User: The target is small ribosomal subunit protein uS4 from Verrucomicrobiota.

Target sequence: MGLIEKQKLRYYYGLLERQFRGVYERALKKRGVTGETMLQILETRLDSVVYNLGFGVTRAAARQFVTHGHVKVNGRKVNVPSFAAKVNDVIEVADNKVARQLATKAMEGATSRAVPEWLTLNKEAFKGSLVRMPTKEDINPIANEQAVVEFYSR

Starting minibinder: GSEEERALERRIEELRARIKQVAREKGKEELLAAFEENFGGIKPANLLLEFKRAMVEQYEALLEEIQQ

Backbone model:
């Protein structure tokens, strides 16, 4: 039960076990509910934000987009998928033809996915921003996060 | 090269088919669904070589896990 829920969440975000356990450990150290904190850490990773803005068709594609240097945070290139995006960070596609063509194609393919309310997007400028931290309801997790917490607490 | 890429693409498709079958047999369709939300919409031909290699590795690891 707990193992399956942990694996579902880990595979959904595409993390290795060591990386995923690290998210749990960081969440455990923060004030608040560990389960929701884990979800917030996972969903505010740069690759997750890029995906939610529509610059990648899947979470895996968004991760590749980041690692190839196609993303800037607050005007500076960041190619680390695990970069922790914060409220008011500006996430943008690098100003070059290849990056913008890829992002345009991805946004066309993502028309069935609405940009979440905790983000804003200016498609013409290839810029988005975090306007607030996502809640558990915003994230609507694929797995029971409390079961994941219990798995790691044993 | 080009031959490696086609072999990896073929392997990915073989793994997808096998994993679907095994997940059904073992009652682990939810785990497969979670994994596919991450990878399932990507056409292998549209991937960089290094990503194709990583995808094969992740599918092989998933297959081993669901068979247990």
């Amino acid at each position: 039960m707990g193992l399956i829920e942990k694996q579902k969440l880990r595979y959904y975000y595409g993390l290795l076990e060591r990386q995923f356990r690290g998210v749990y450990e960081r969440a455990l150290k923060k004030r608040g509910v560990t389960g929701e904190t884990m979800l917030q850490i996972l969903e505010t990773r740069l690759d997750s934000v890029v995906y939610n803005l529509g610059f990648g068709v899947t979470r895996a594609a968004a991760r590749q987009f980041v690692t190839h240097g196609h993303v800037k945070v607050n005007g500076r290139k960041v190619n680390v998928p695990s970069f922790a995006a914060k409220v008011n960070d500006v996430i943008e596609v690098a100003d070059n033809k290849v990056a913008r063509q890829l992002a345009t194609k991805a946004m066309e393919g993502a028309t069935s996915r609405a940009v979440p309310e905790w983000l804003t997007l200016n498609k013409e400028a290839f810029k988005g921003s975090l306007v607030r931290m996502p809640t558990k309801e915003d994230i609507n997790p694929i797995a029971n996060e409390q079961a994941v917490v219990e798995f790691y607490s044993r | 090269g080009s031959e490696e890429e086609r072999a990896l693409e073929r392997r990915i498709e073989e793994l997808r088919a096998r994993i679907k079958q095994v997940a059904r047999e073992k009652g682990k369709e939810e785990l497969l669904a979670a994994f596919e939300e991450n990878f399932g919409g990507i056409k292998p031909a549209n991937l960089l070589l290094e990503f194709k290699r990583a995808m094969v590795e992740q599918y092989e690891a998933l297959l081993e896990e669901i068979q247990q």

Expert: Every structure and every change in binding here is a prediction, drawn from a model's assessment of the interface rather than from measurement.

User: The first step is A23M, at an alanine in the binder's first helix that has no steady contact with the target. What happens?

Expert: Predicted affinity falls, so the starting design remains the template, the best design so far and the base for the next step. The model cannot place the variant reliably, which leaves no contacts to explain the loss.

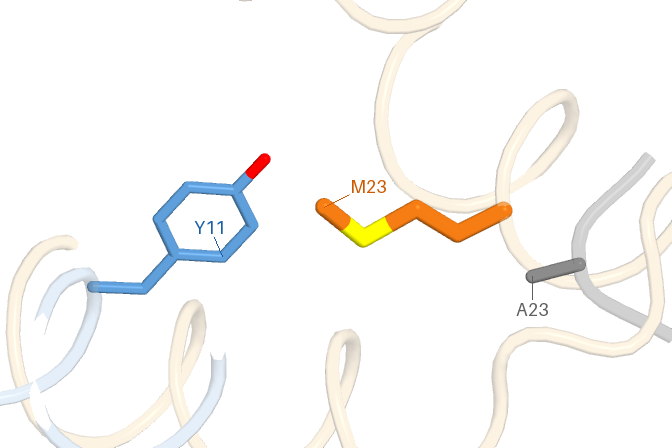
A23M near target Y11, with the old side chain in gray, the new one in orange and the target's residues in blue. Throughout, dashed lines are the polar contacts of just the one model drawn; a bond that most other predictions lack is treated as absent in the text.

User: What about A34P/F51W/Q58H? Binder A34 rests against target K8, F51 meets target Q64, and Q58 has no regular partner.

Expert: This combination lowers predicted affinity, and its binding mode is uncertain. Proline can strain a helix and tryptophan needs room, but none of the three mutations can be singled out.

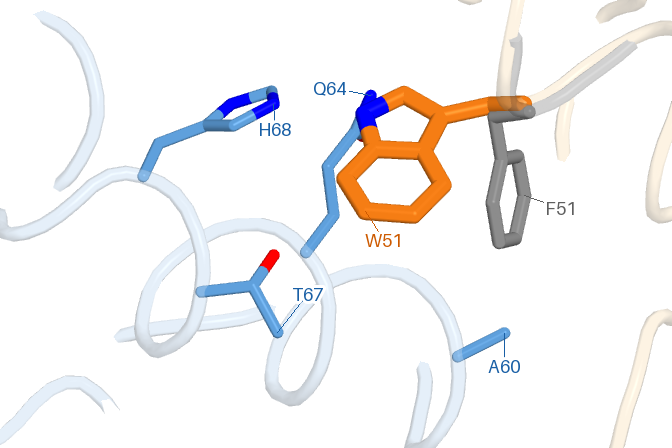
F51W overlaid on the template's pose, with target A60, Q64, T67 and H68.

User: And F51W alone, enlarging the ring that lies against target Q64?

Expert: Predicted affinity holds about level, and the template stays. With no dependable pose, it is unclear what the larger ring touches.

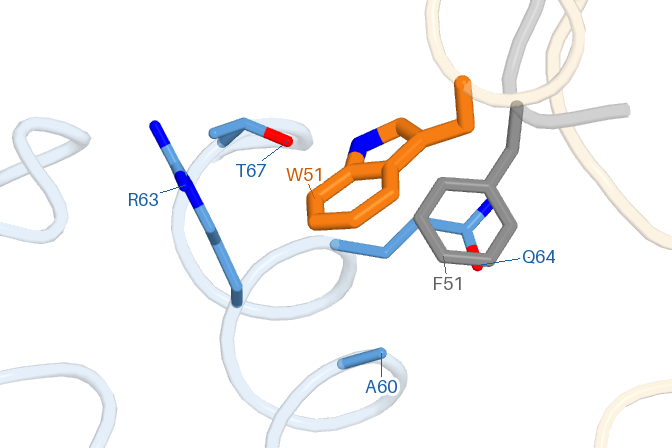
F51W beside target A60, R63, Q64 and T67.

User: Next is N38Q/L48S/F51Q/Q58F. Binder N38 touches target Y12 and hydrogen-bonds with T58 and A60. Binder L48 meets target H68, F51 meets Q64, and Q58 is free.

Expert: Predicted affinity drops, and the model finds no settled arrangement. Two hydrophobic contact residues turn polar while glutamine moves the amide at 38 one carbon outward, and either change could be costly.

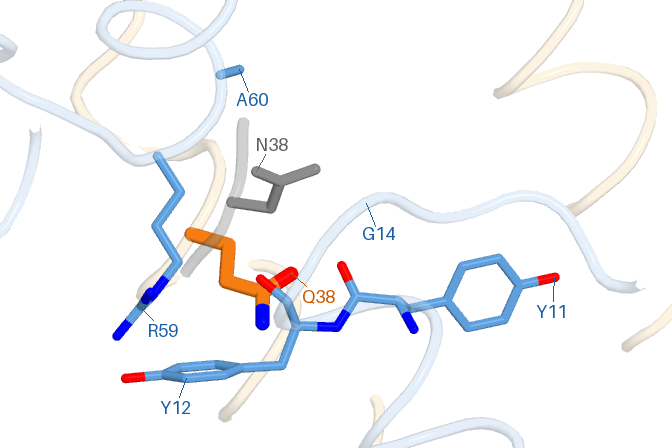
N38Q overlaid on the template's pose, with target Y11, Y12 and A60.

User: How does L31A/N38S/E65R fare? Besides changing N38, it alters binder L31, which lies against target Q7, K8 and Y11, and binder E65, which hydrogen-bonds to Q7 and Y11.

Expert: It brings a fall in predicted affinity, with no trustworthy pose. Alanine and serine may be too short to reach the old partners, and arginine puts positive charge near the target's K8 and R10.

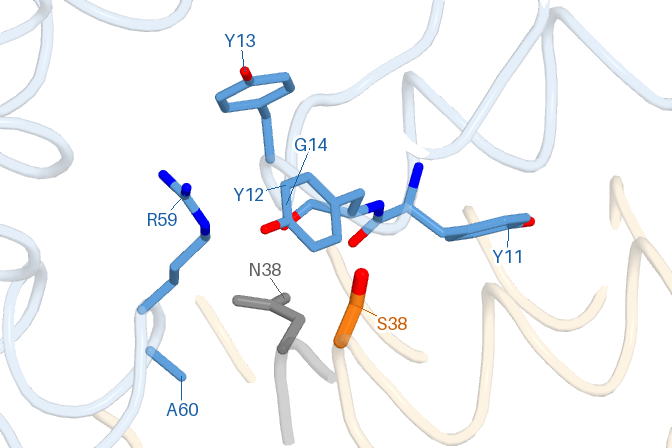
N38S with target Y11, Y12, R59 and A60.

User: Take N38Q/G41L/L62V/E65R. Binder N38 and E65 make those hydrogen bonds, L62 leans on target Y11, and G41 sits in a loop without a partner.

Expert: Predicted affinity declines, and the docking is unresolved. Glycine allows loop shapes that leucine disfavors, and valine suits helices less well than leucine, so the binder's own fold may suffer.

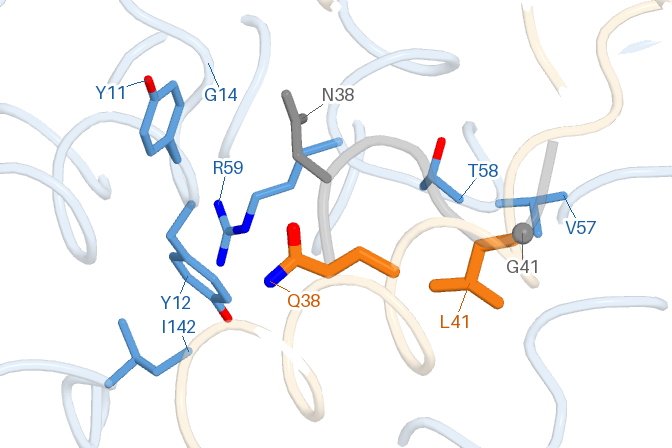
N38Q and G41L overlaid on the template's pose, with target Y12, T58 and R59.

User: What does E30R/E37W/N38R do? Binder E30 forms a salt bridge with target K8 but also lies near E5, while binder E37 and N38 both touch target Y12.

Expert: Down goes predicted affinity, without a credible pose. Arginine at 30 would relieve the repulsion from target E5 but forfeit the salt bridge. The set also adds bulk and positive charge facing a largely basic surface, a plausible mismatch.

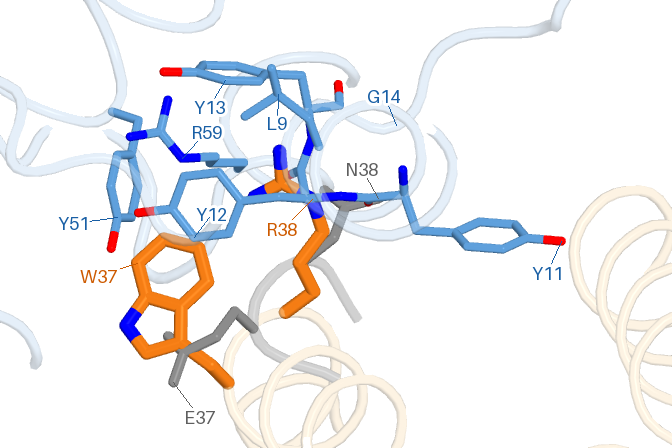
N38R and E37W overlaid on the template's pose, with target Y11, Y12 and R59.

User: Now A34W/F51G/L62I/E65W. Binder A34 touches target K8, F51 touches Q64, and L62 and E65 share Y11, with E65 also bonding to Q7.

Expert: Predicted affinity falls, and the model cannot say where this binder sits. The tryptophans may crowd the target's first helix, while glycine removes a ring and could loosen the binder's third helix.

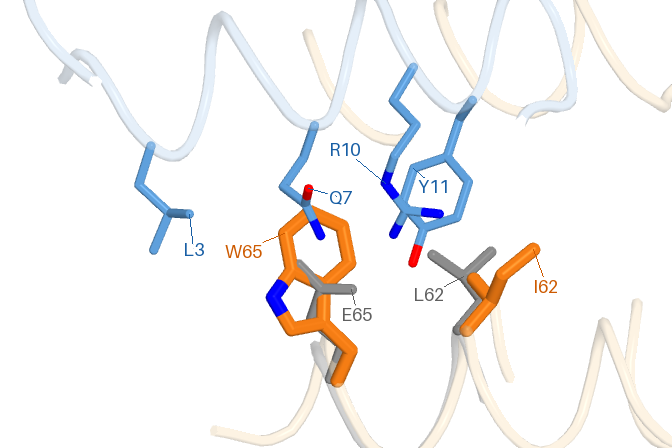
E65W and L62I overlaid on the template's pose, with target Q7, R10 and Y11.

User: Consider A34P/Q58H/A61K/I66L. Of these binder residues, only A34 has a steady contact, with target K8.

Expert: Predicted affinity rises, and this becomes the template. Binder P34 nestles among target K8, Y11, Y12 and I142. Binder H58 covers target G14, L15 and L16, K61 lies along L16, and L66 grazes Y11. Binder N38 gives up one hydrogen bond to the target's A60 backbone.

The broader coverage probably outweighs that loss, since proline's ring and lysine's carbon chain can both pair with hydrophobic groups. No single mutation earns the credit, and A34P and Q58H also appeared in the second step, where predicted affinity fell.

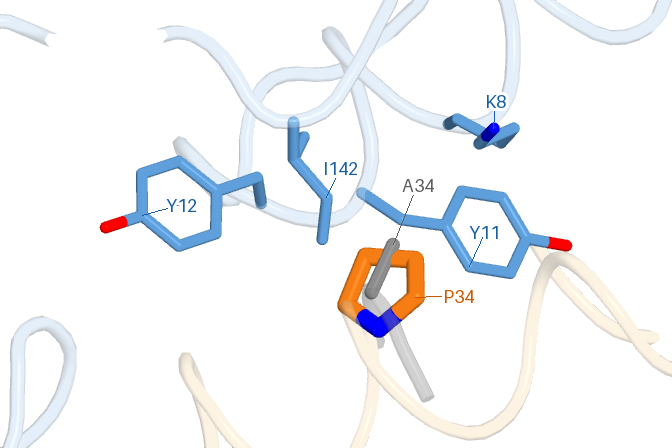
A34P among target K8, Y11, Y12 and I142.

User: What about K28L? In this template, that binder loop lysine rests on target I4.

Expert: There is a rise in predicted affinity, and K28L is carried forward. Yet L28 only brushes target I4, and binder P34 loses target Y11, so the contacts do not explain it. Shedding a positive charge near a basic target might help.

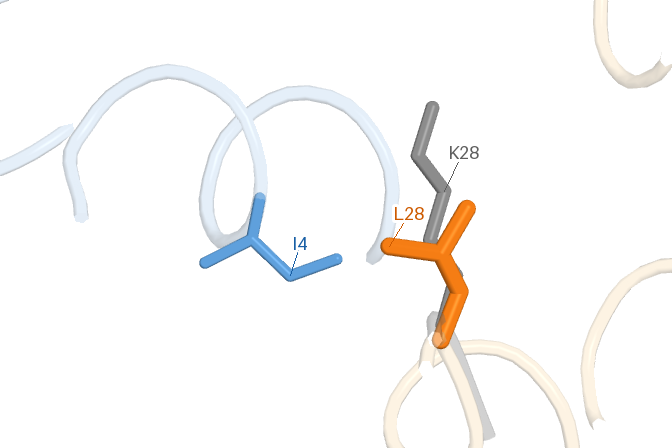
K28L next to target I4.

User: How does F51W do on this template, where binder F51 touches target R63 and Q64?

Expert: Predicted affinity falls sharply, and no reliable pose emerges. The same mutation made little difference to the starting design, so its effect seems to depend on the surrounding binder residues.

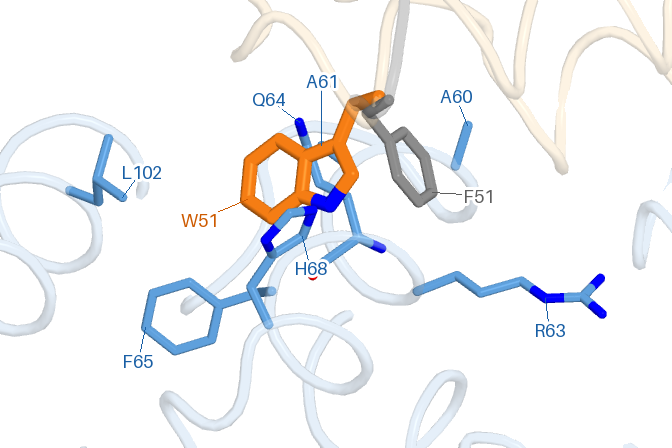
F51W overlaid on the template's pose, with target R63, Q64, F65 and H68.

User: Next is F35M/I42V/F51R/L66F. Binder F35 lies against target Y11, I42 against T58, and F51 against R63 and Q64, while L66 skims Y11.

Expert: The drop in predicted affinity is large, and the placement is uncertain. Arginine at 51 could repel target R63, and methionine at 35 gives up an aromatic partner for target Y11, though neither is tested alone.

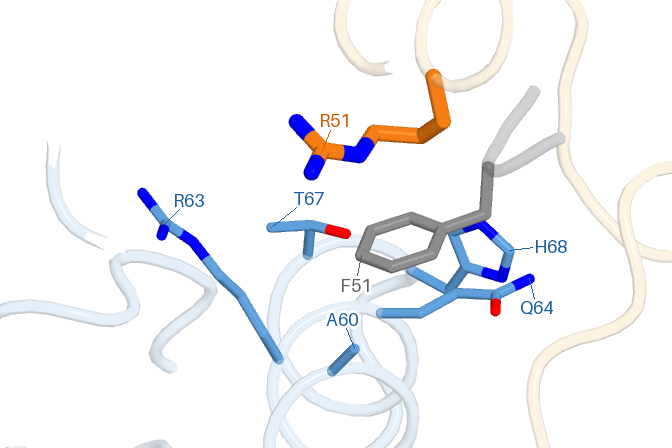
F51R near target R63, Q64 and H68.

User: And L31Y/I42L/L47H? Binder L31 spans target I4, Q7, K8 and Y11, I42 meets T58, and L47 just reaches Q64.

Expert: Predicted affinity plunges, with no convincing binding mode. Tyrosine may be too large for the leucine's niche on the target's first helix, but the two loop mutations could equally be responsible.

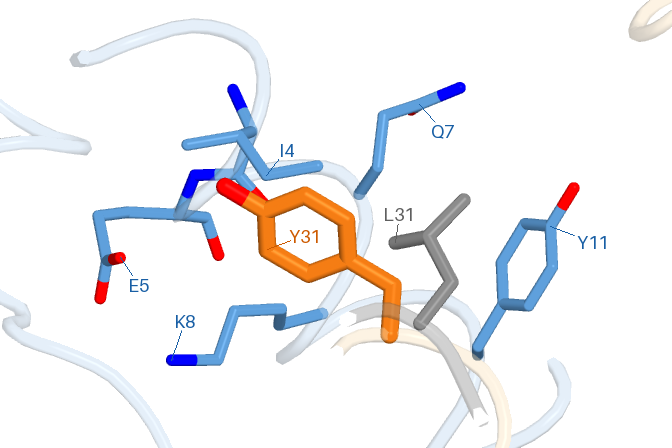
L31Y overlaid on the template's pose, with target I4, Q7, K8 and Y11.

User: What comes of P34A/L47Q/F51Y/H58Y? Binder P34 touches target K8, Y12 and I142, L47 grazes Q64, F51 meets R63 and Q64, and H58 rests on L16.

Expert: Predicted affinity falls steeply despite new hydrogen bonds. Binder Q47 bonds to target Q64, and Y58 covers target G14 through L16, bonding to the L15 backbone. Binder N38 trades the backbone of target Y12 for those of Y11 and A60.

Meanwhile, binder A34 loses target I142, Y51 loses R63, and L31 loses I4. Polar groups must shed water to pair up, so the added bonds may not repay the lost packing.

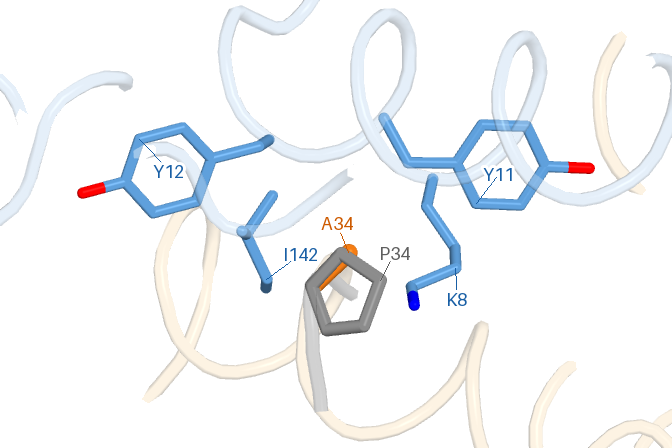
P34A with target K8, Y11, Y12 and I142.

User: Take E30A/L48P/F51Q/L66I. Binder E30 touches target I4 and K8 and is near E5, L48 meets H68, F51 meets R63 and Q64, and L66 skims Y11.

Expert: This gives a large fall in predicted affinity. Binder A30 only brushes target I4 and K8, P48 has no steady partner, Q51 shifts to target A61, and I66 still skims Y11. Binder E65 gains a hydrogen bond to target Y11, but L31 loses I4. Thinner packing at both ends of the interface is a likely cause.

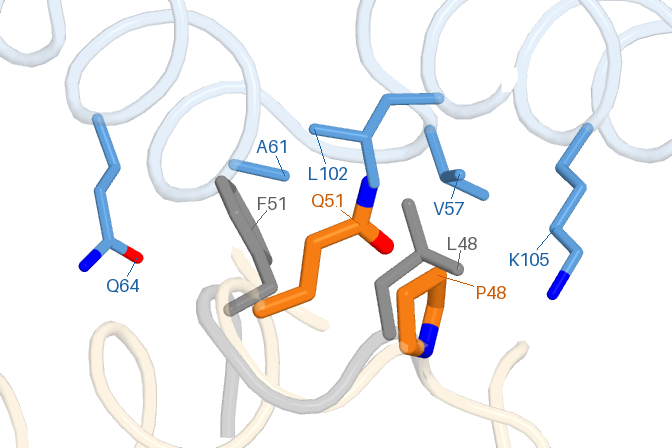
F51Q and L48P, with the template laid onto the variant's pose, near target A61, Q64 and L102.

User: What about L31V alone, shortening the side chain that spans target I4, Q7, K8 and Y11?

Expert: Predicted affinity falls. Binder V31 keeps target Q7 and Y11 but loses I4 and K8. Binder P34 regains target Y11, and E65 picks up L16 and the E17 backbone, apparently without compensating. Leucine's reach and its stronger preference for helices may both matter.

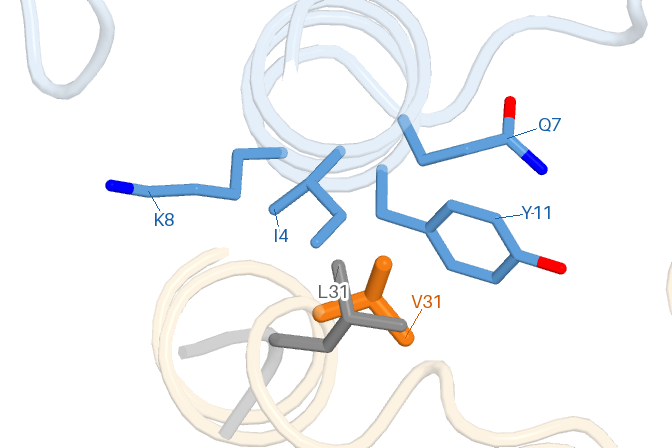
L31V against target I4, Q7, K8 and Y11.

User: Now A23M/L48P/F51W. Binder A23 has no steady partner, L48 touches target H68, and F51 touches R63 and Q64.

Expert: Predicted affinity rises sharply, making this the template. Binder W51 settles among target A61, Q64, F65, H68 and L102, while P48 touches L102 and M23 reaches Y11. Binder M55 gains target Q64, Y59 gains A60, and H58 hydrogen-bonds to R63. Binder E30 lets go of target K8, and L31 of I4 and Y11.

The broad tryptophan ring appears to fill a mostly hydrophobic site. But F51W alone lowered predicted affinity on the same template, and A23M and L48P each appeared in an earlier losing step. The mutations probably cooperate, perhaps with proline reshaping the loop so that the ring fits.

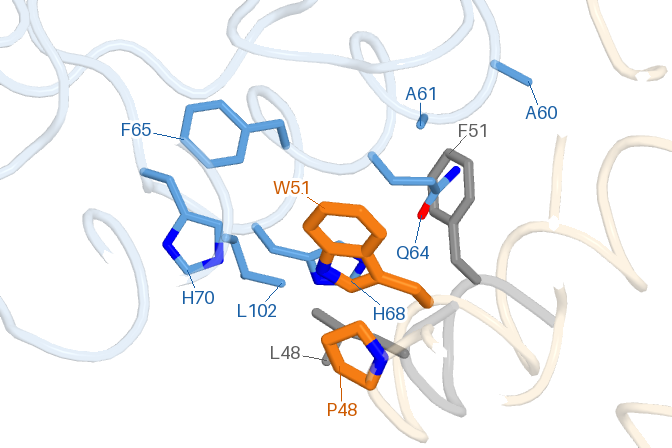
F51W and L48P with target A61, Q64, F65, H68 and L102.

User: Which design comes out best, and what does this target want from a binder?

Expert: The best carries A23M/K28L/A34P/L48P/F51W/Q58H/A61K/I66L. Its predicted affinity is far above the starting design's, and its interface is modelled with confidence.

Final sequence: GSEEERALERRIEELRARIKQVMREKGLEELLAPFEENFGGIKPANLPLEWKRAMVEHYEKLLEELQQ

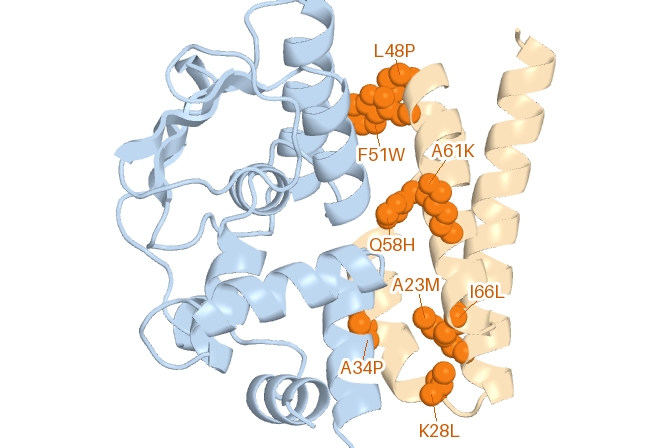
The whole final complex, with the target in pale blue, the binder in pale orange and side chains that differ from the start as orange spheres.

The predictions favor hydrophobic coverage of two regions. Around target K8, Y11 and Y12, they favor leucine at binder position 31, compact proline at 34, and flexible nonpolar side chains at 23, 62 and 66. At the site lined by target F65, H68 and L102, they favor tryptophan at 51, but only together with P48 and M23. Leucine also beats lysine at binder 28, for unclear reasons.

Polar groups bridge the regions. Binder N38 bonds to the backbones of target Y12 and A60, H58 to target G14 and R63, and E65 forms a salt bridge with target R10, while K61 helps cover L16.

The predictions argue against shortening binder L31 or introducing W51 alone. More tentatively, since these changes came only in groups, they disfavor replacing N38 or E65, putting glycine or a polar residue at 51, and facing this basic surface with arginines.